Mutational analysis of a nanobody designed against a Veillonella DUF1828 protein

The starting design was a 114-residue nanobody (VHH), modelled against the strands and neighbouring loops of a DUF1828 domain-containing protein from Veillonella.

Target sequence: MNDIKIELIEKFDRWYEFSIYMRAGDFSGKTNFGIMFSDYEKLICDIEKMYMELEGEFLINYEDSDDYVKARFKKYGHLEISAQLGGSWNENFVRLLMHTDQTMLGIILQQLKQLSR

Starting design: QVQLVESGGGLVQAGGSLRLSCAASGSISSFLRSGWYRQAPGKQRELVAAIIRGGKIIYADSVKGRFTLSRDNAKNTVYLQMNSLKPEDTAVYYCNVLLNDQYWGQGTQVTVSS

Here is the predicted structure of the unmutated complex.
């Protein structure tokens, strides 16, 4: 079972903090990210374009962290999502690879948009 | 697990100053966010000041120009210098950090008399 959950932790001024949980088969992990509002707006726009065109990529990460979530369209509308969740601070981590499609991208987009509400 | 130890609260007259300290276990420079929240009776907890990773400092509008947040990475300590205190600054002040989860101090009372 594949799953992604993006949840707001805190927002103030121009800074959004959120968690990302991912599961791919029997492996799951969760870590936290922060993003400035201008980068958040760009991320939303980029994902909207990816959803309409079924091409392109996005990356969620931040400076001085090993954690990331990257999604990239491949041929025939296949979406590859790769992630490292944890490990930036000598802690347990998981690396996940998920093969999916635009349905998962739509879920990600909806959850990211909820951060601003 | 991160442990936070706060100090420096108390009673002060309006216009006075206090300095809060928060010592953290672990490396404070690795936290996504470290700073201070406050909660007055009957109100929701609100951000006062935070250092986000990368060094940017964010202040609530109500404290800009009066409060100064700083940190000492060698001591893993975050400081909040509070000047020109007003009665409306009266609250329990909580040290807060975000790493793999949020961690909160016990809180320290700041009371500003008119």
């Amino acid at each position: 079972m594949n799953d992604i959950k993006i949840e707001l932790i805190e927002k103030f001024d121009r800074w959004y903090e959120f968690s990302i949980y991912m599961r791919a088969g029997d492996f799951s992990g969760k870590t936290n990210f922060g993003i400035m509002f201008s980068d958040y707006e760009k991320l939303i726009c980029d994902i909207e374009k990816m959803y309409m065109e079924l091409e392109g990529e996005f990356l969620i990460n931040y400076e001085d962290s090993d954690d990331y979530v990257k999604a990239r369209f491949k041929k025939y509308g296949h979406l590859e999502i790769s992630a490292q969740l944890g490990g930036s601070w000598n802690e347990n981590f998981v690396r996940l690879l998920m093969h999916t499609d635009q349905t998962m991208l739509g879920i990600i987009l909806q959850q990211l948009k909820q951060l601003s509400r | 697990q991160v442990q936070l130890v706060e100090s420096g609260g108390g009673l002060v007259q309006a216009g006075g100053s206090l300095r809060l300290s928060c010592a953290a276990s672990g490396s404070i420079s690795s936290f996504l966010r470290s700073g201070w929240y406050r909660q007055a009776p009957g109100k929701q907890r609100e951000l006062v000041a935070a250092i986000i990773r990368g060094g940017k400092i964010i202040y609530a509008d109500s404290v800009k120009g009066r409060f100064t947040l700083s940190r000492d990475n060698a001591k893993n300590t975050v400081y909040l210098q509070m000047n020109s205190l007003k009665p409306e600054d009266t609250a329990v002040y909580y040290c807060n950090v975000l790493l793999n989860d949020q961690y909160w101090g016990q809180g320290t009372q700041v009371t500003v008399s008119s």

Residues are numbered sequentially along each chain, not by an antibody scheme. In CDR1, L32 lay against target W15, N32, F33 and Y62, while R33 touched target F12 and formed a salt bridge with E17. In CDR2, I52 and I58 met target W15, R53 reached target Y62 and D64, and K56 touched target M36. In CDR3, L98 rested on target I9 and E17, and the backbones of L99 and N100 hydrogen-bonded to target N32. Framework Y37 and L47 met target E10 and F12, respectively, and binder S27, S30 and L99 touched target W89.

All structures and outcomes here were computed, not measured.

1. The mutation R53Y was made in CDR2, and the predicted outcome for binding was an improvement. Tyrosine gave up arginine's hydrogen bond to target Y62 but kept its other contacts, adding packing against target W15 and a hydrogen bond to the D64 side chain. A ring tipped with a hydroxyl probably suited this partly aromatic, partly acidic patch. Although binder S30 lost contact with target W89, this candidate became the template.

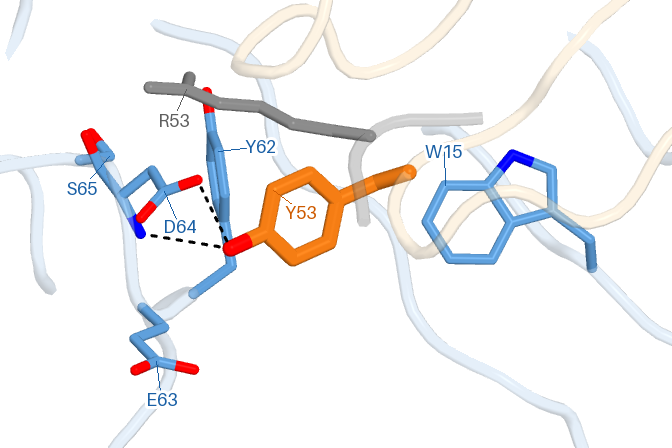
R53Y beside target W15, Y62 and D64, with the old side chain in gray, the new one in orange and target residues in blue. Throughout, dashed lines are the polar contacts of just the one model drawn; only those that persist from model to model count as bonds in the text.

2. Under S30N, in CDR1, predicted affinity moved downward. Serine had only grazed target Y62 and D64, and asparagine found no stable partner. Binder Y53 and I58 gained some packing, but Y53 lost its hydrogen bond to the target D64 side chain, so the cost may have been indirect.

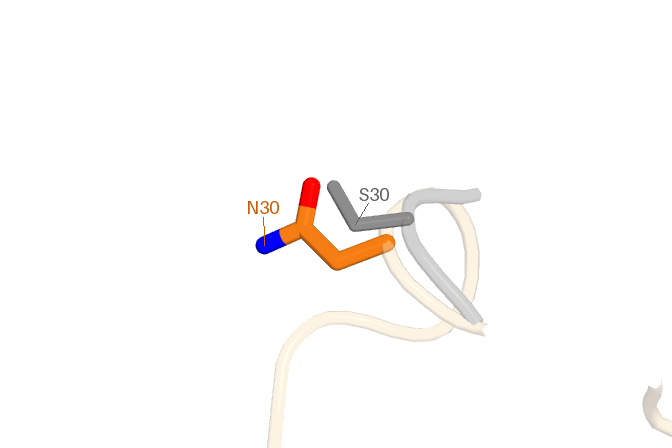
S30N, with the old binder laid onto the new pose and no target residue near enough to draw.

3. With R33N, in CDR1, binding was expected to decrease sharply relative to the template. Arginine had lain against target F12 and paired with E17, whereas the candidate could not be placed reliably. Short, neutral asparagine presumably supplied neither the reach nor the charge.

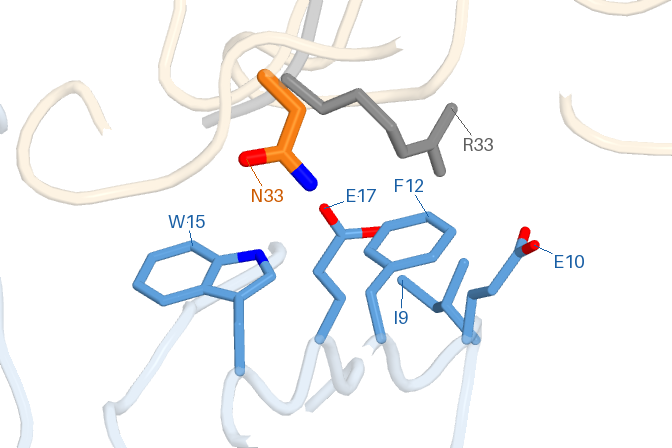
R33N laid onto the template's pose, near target E10, F12 and E17.

4. The mutation I52T was introduced in CDR2, and the result was a large decline in predicted binding. Isoleucine had contacted target W15, and with threonine the binding mode became uncertain. The shorter side chain may have failed to reach the tryptophan ring.

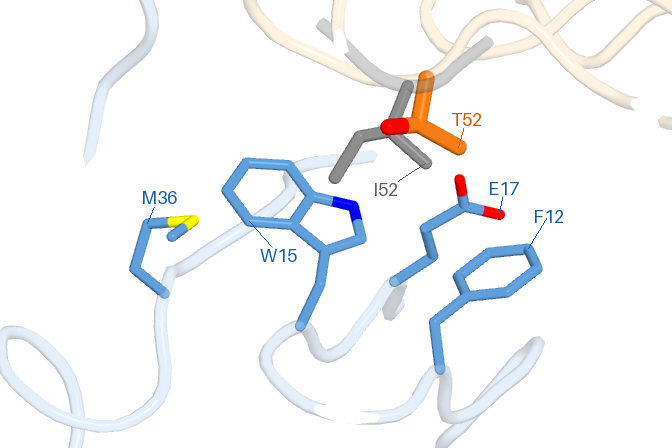
I52T with target F12, W15, E17 and M36.

5. Under R33F, modelled affinity fell steeply. No dependable arrangement of the complex emerged. Phenylalanine could in principle pack against target F12, but it could not replace the salt bridge to E17, which suggested that bulk alone was insufficient.

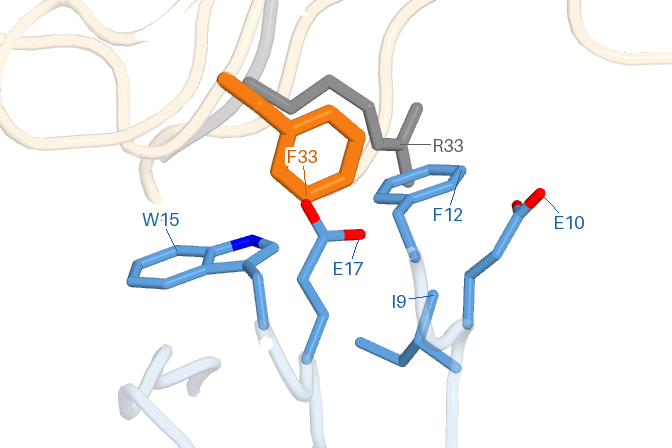
R33F laid onto the template's pose, near target F12, W15 and E17.

6. Once L32K was introduced in CDR1, binding was expected to decrease. Lysine gave up leucine's packing against target W15 and F33, forming hydrogen bonds with T31, N32 and Y62 and a salt bridge with D67. Elsewhere, despite some added packing, binder Y37 and Y53 lost their hydrogen bonds to target E10 and D64. The new polar contacts apparently did not repay these losses.

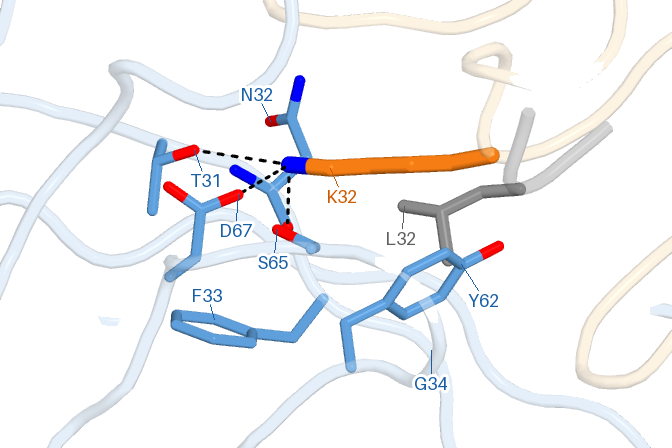
L32K with target T31, N32, F33, Y62 and D67.

7. The binder received R33T, and the computed outcome was a large decline in binding. The candidate had no well-defined position on the target. Threonine, small and uncharged, was unlikely to reproduce arginine's contacts with target F12 and E17.

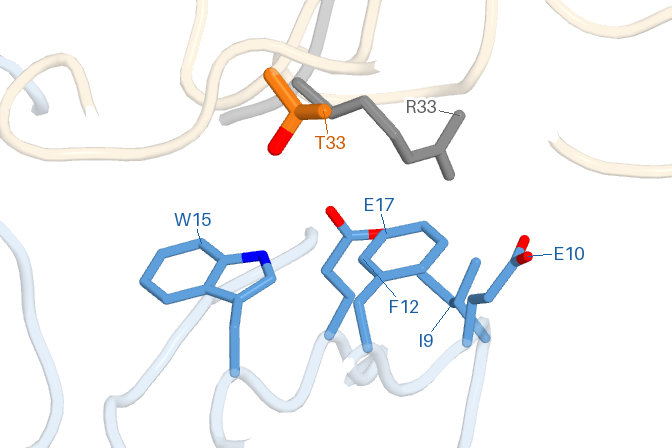
R33T laid onto the template's pose, near target E10, F12 and E17.

8. Under K56D, in CDR2, predicted affinity moved upward. In the template, lysine had formed a salt bridge with target D13, and aspartate paired instead with the adjacent R14. Either charge thus found a partner, and the contacts alone did not show why the second pairing was preferred. K56D joined R53Y in the template.

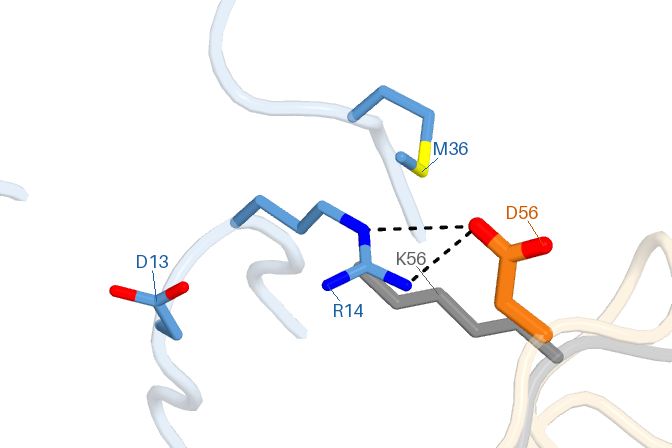
K56D with target D13, R14 and M36.

9. With L32Y, binding was expected to fall far below that of the template. Leucine had fitted among target W15, N32, F33 and Y62, but the tyrosine candidate could not be positioned with confidence. Its larger, rigid ring and hydroxyl may have been difficult to accommodate there.

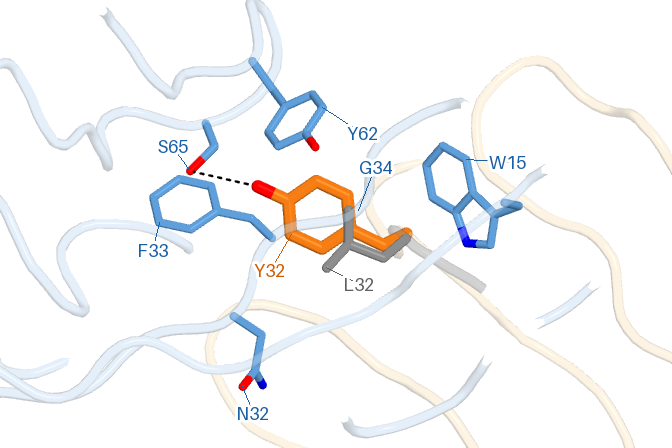
L32Y with target W15, N32, F33 and Y62.

10. The mutation I52N was made, and predicted binding was essentially unchanged. Asparagine preserved the contact with target W15. Around it, losses that included the packing of binder L32 and Y53 against that ring were seemingly offset by new contacts with target R14, G34 and M36. Asparagine extends further than threonine, so reach may have mattered more than hydrophobicity. The template kept I52.

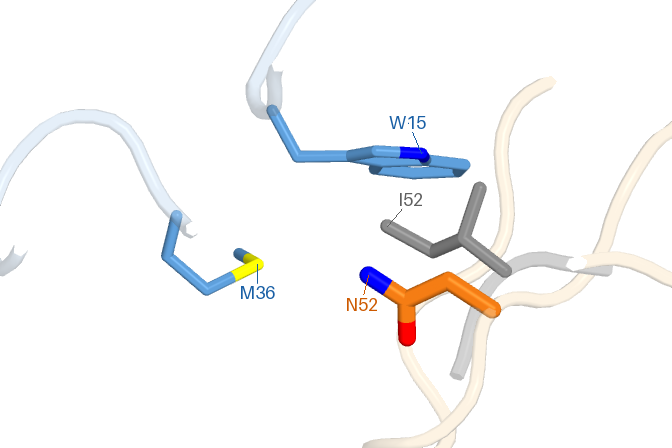
I52N with target W15 and M36.

11. Under L32N, computed affinity dropped sharply. The modelled complex was too uncertain for contacts to be assigned. Asparagine is close to leucine in size, so its polar amide was probably a poor match for the rings of target W15, F33 and Y62.

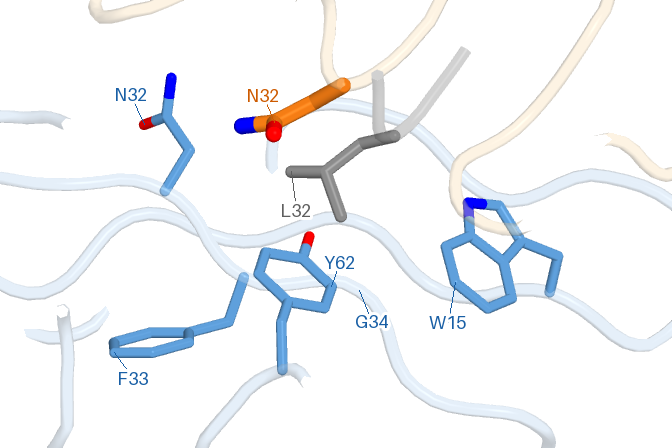
L32N with target W15, N32, F33 and Y62.

12. For the R33I candidate, binding was expected to decrease greatly. Its placement was again unreliable. Isoleucine offered a nonpolar surface for target F12 but no charge for E17, consistent with a need for arginine's long, cationic side chain.

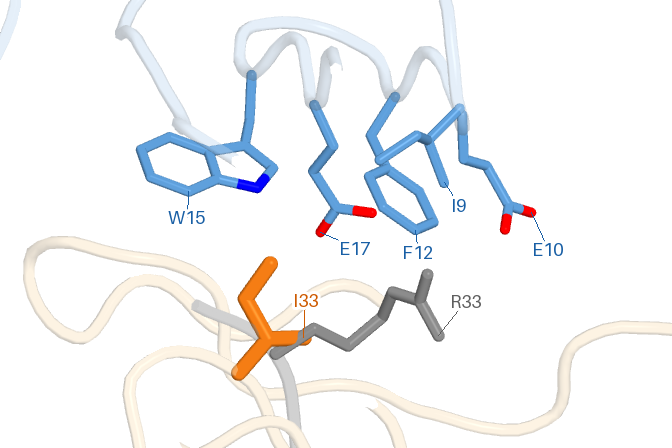
R33I laid onto the template's pose, near target E10, F12 and E17.

13. The mutation L98E was made in CDR3, and the predicted outcome was a large loss of binding. Leucine had rested on target I9 and E17, and no credible binding mode was found with glutamate. A negative charge would plausibly be repelled by target E17 and poorly matched to nonpolar I9.

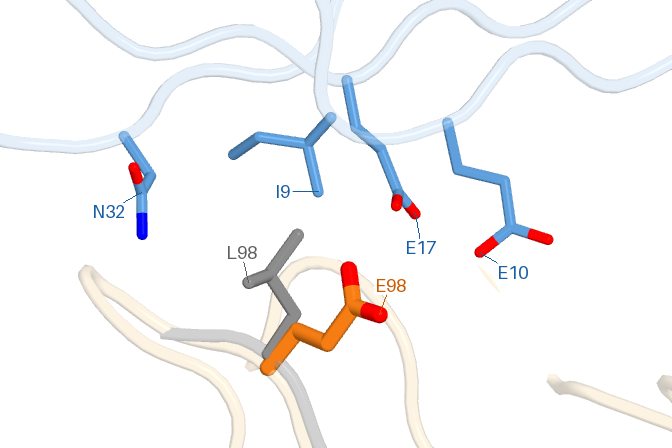
L98E laid onto the template's pose, near target I9, E10 and E17.

14. Under Y53W, modelled affinity moved downward. Tryptophan retained the packing against target W15, Y62 and D64 and added E63. It still hydrogen-bonded to the D64 side chain but no longer to its backbone, suggesting that tyrosine's bonding geometry was worth more than a larger ring.

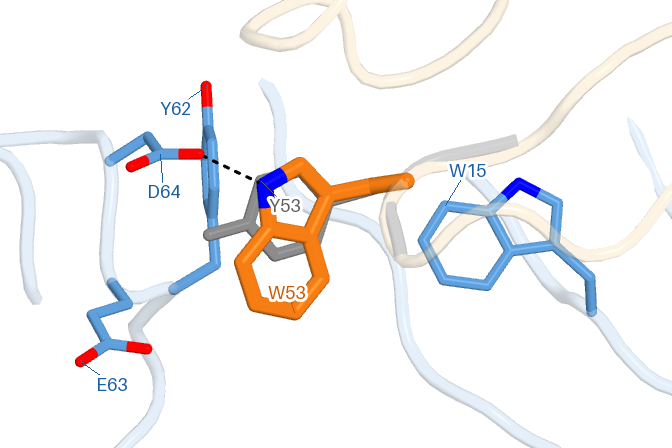
Y53W with target W15, Y62, E63 and D64.

15. Once L99Y was introduced in CDR3, binding was expected to increase relative to the template. Like leucine, tyrosine bonded to target N32 through its backbone. The gains appeared at neighbouring binder N100, which now touched target G86 and hydrogen-bonded to E91, so the mutation may have acted by adjusting the loop. It was carried into the template.

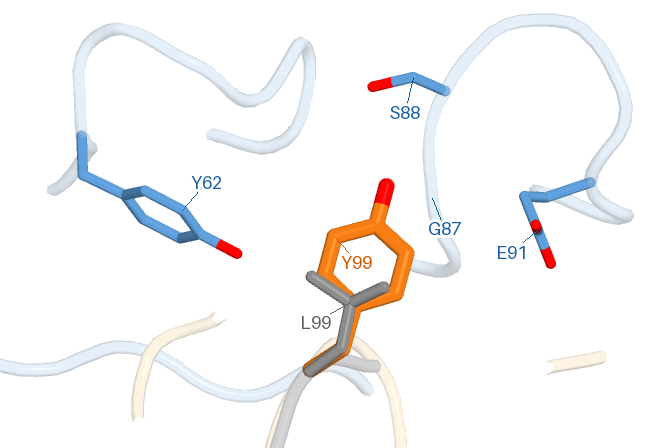
L99Y with target Y62, G87, S88 and E91.

16. The binder received L98A, and the outcome was a decline in predicted binding. Alanine lost target I9 and only brushed E17. Some packing was gained elsewhere, but binder R33 lost a salt bridge it had by then formed with target E10, and binder N100 lost its backbone bond to target N32. Leucine's bulk therefore seemed to support the surrounding contacts too.

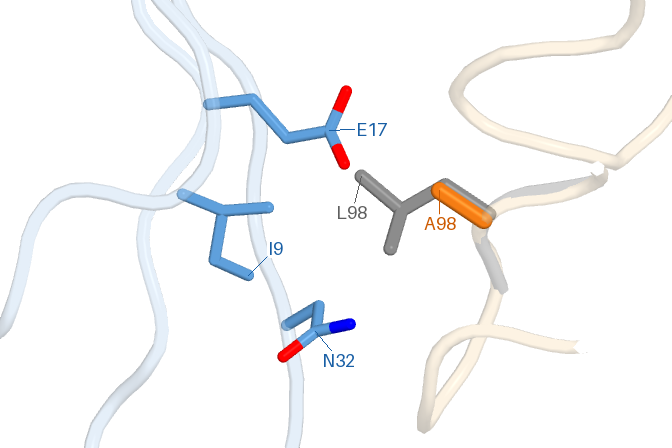
L98A with target I9, E17 and N32.

17. Under L98P, predicted affinity fell steeply. The candidate's orientation on the target was unresolved. Besides removing the leucine that met target I9 and E17, proline may have distorted the adjoining CDR3 backbone, which had bonded to target N32.

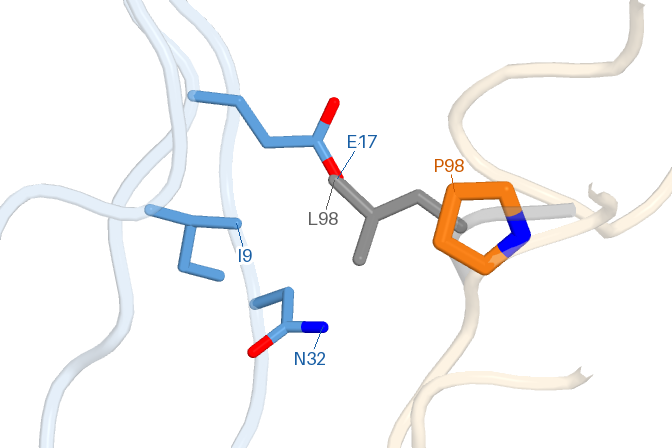
L98P with target I9, E17 and N32.

The best design combined R53Y, K56D and L99Y. It was predicted to bind far better than the starting design, and its interface was modelled with confidence.

Final design: QVQLVESGGGLVQAGGSLRLSCAASGSISSFLRSGWYRQAPGKQRELVAAIIYGGDIIYADSVKGRFTLSRDNAKNTVYLQMNSLKPEDTAVYYCNVLYNDQYWGQGTQVTVSS

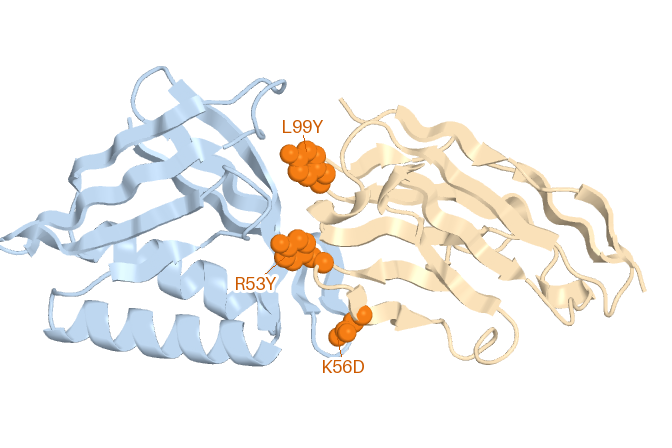
The final complex, with the target in pale blue, the binder in pale orange and the mutated side chains as orange spheres.

Overall, the predictions favoured an interface carried by binder positions 32, 33 and 98: leucine among the rings of target W15, F33 and Y62, arginine lying across F12 to pair with E10 and E17, and another leucine against I9 and E17. Around this core, they favoured a side chain at binder position 52 long enough to meet target W15, tyrosine at 53 to bond with both backbone and side chain of target D64, and aspartate at 56 opposite target R14. Tyrosine was preferred to leucine at 99, with the CDR3 backbone still bonded to target N32. The changes to avoid, on these predictions, were polar or bulkier residues at 32, uncharged residues at 33, and small, acidic or backbone-constraining residues at 98, along with asparagine at 30, threonine at 52 and tryptophan at 53.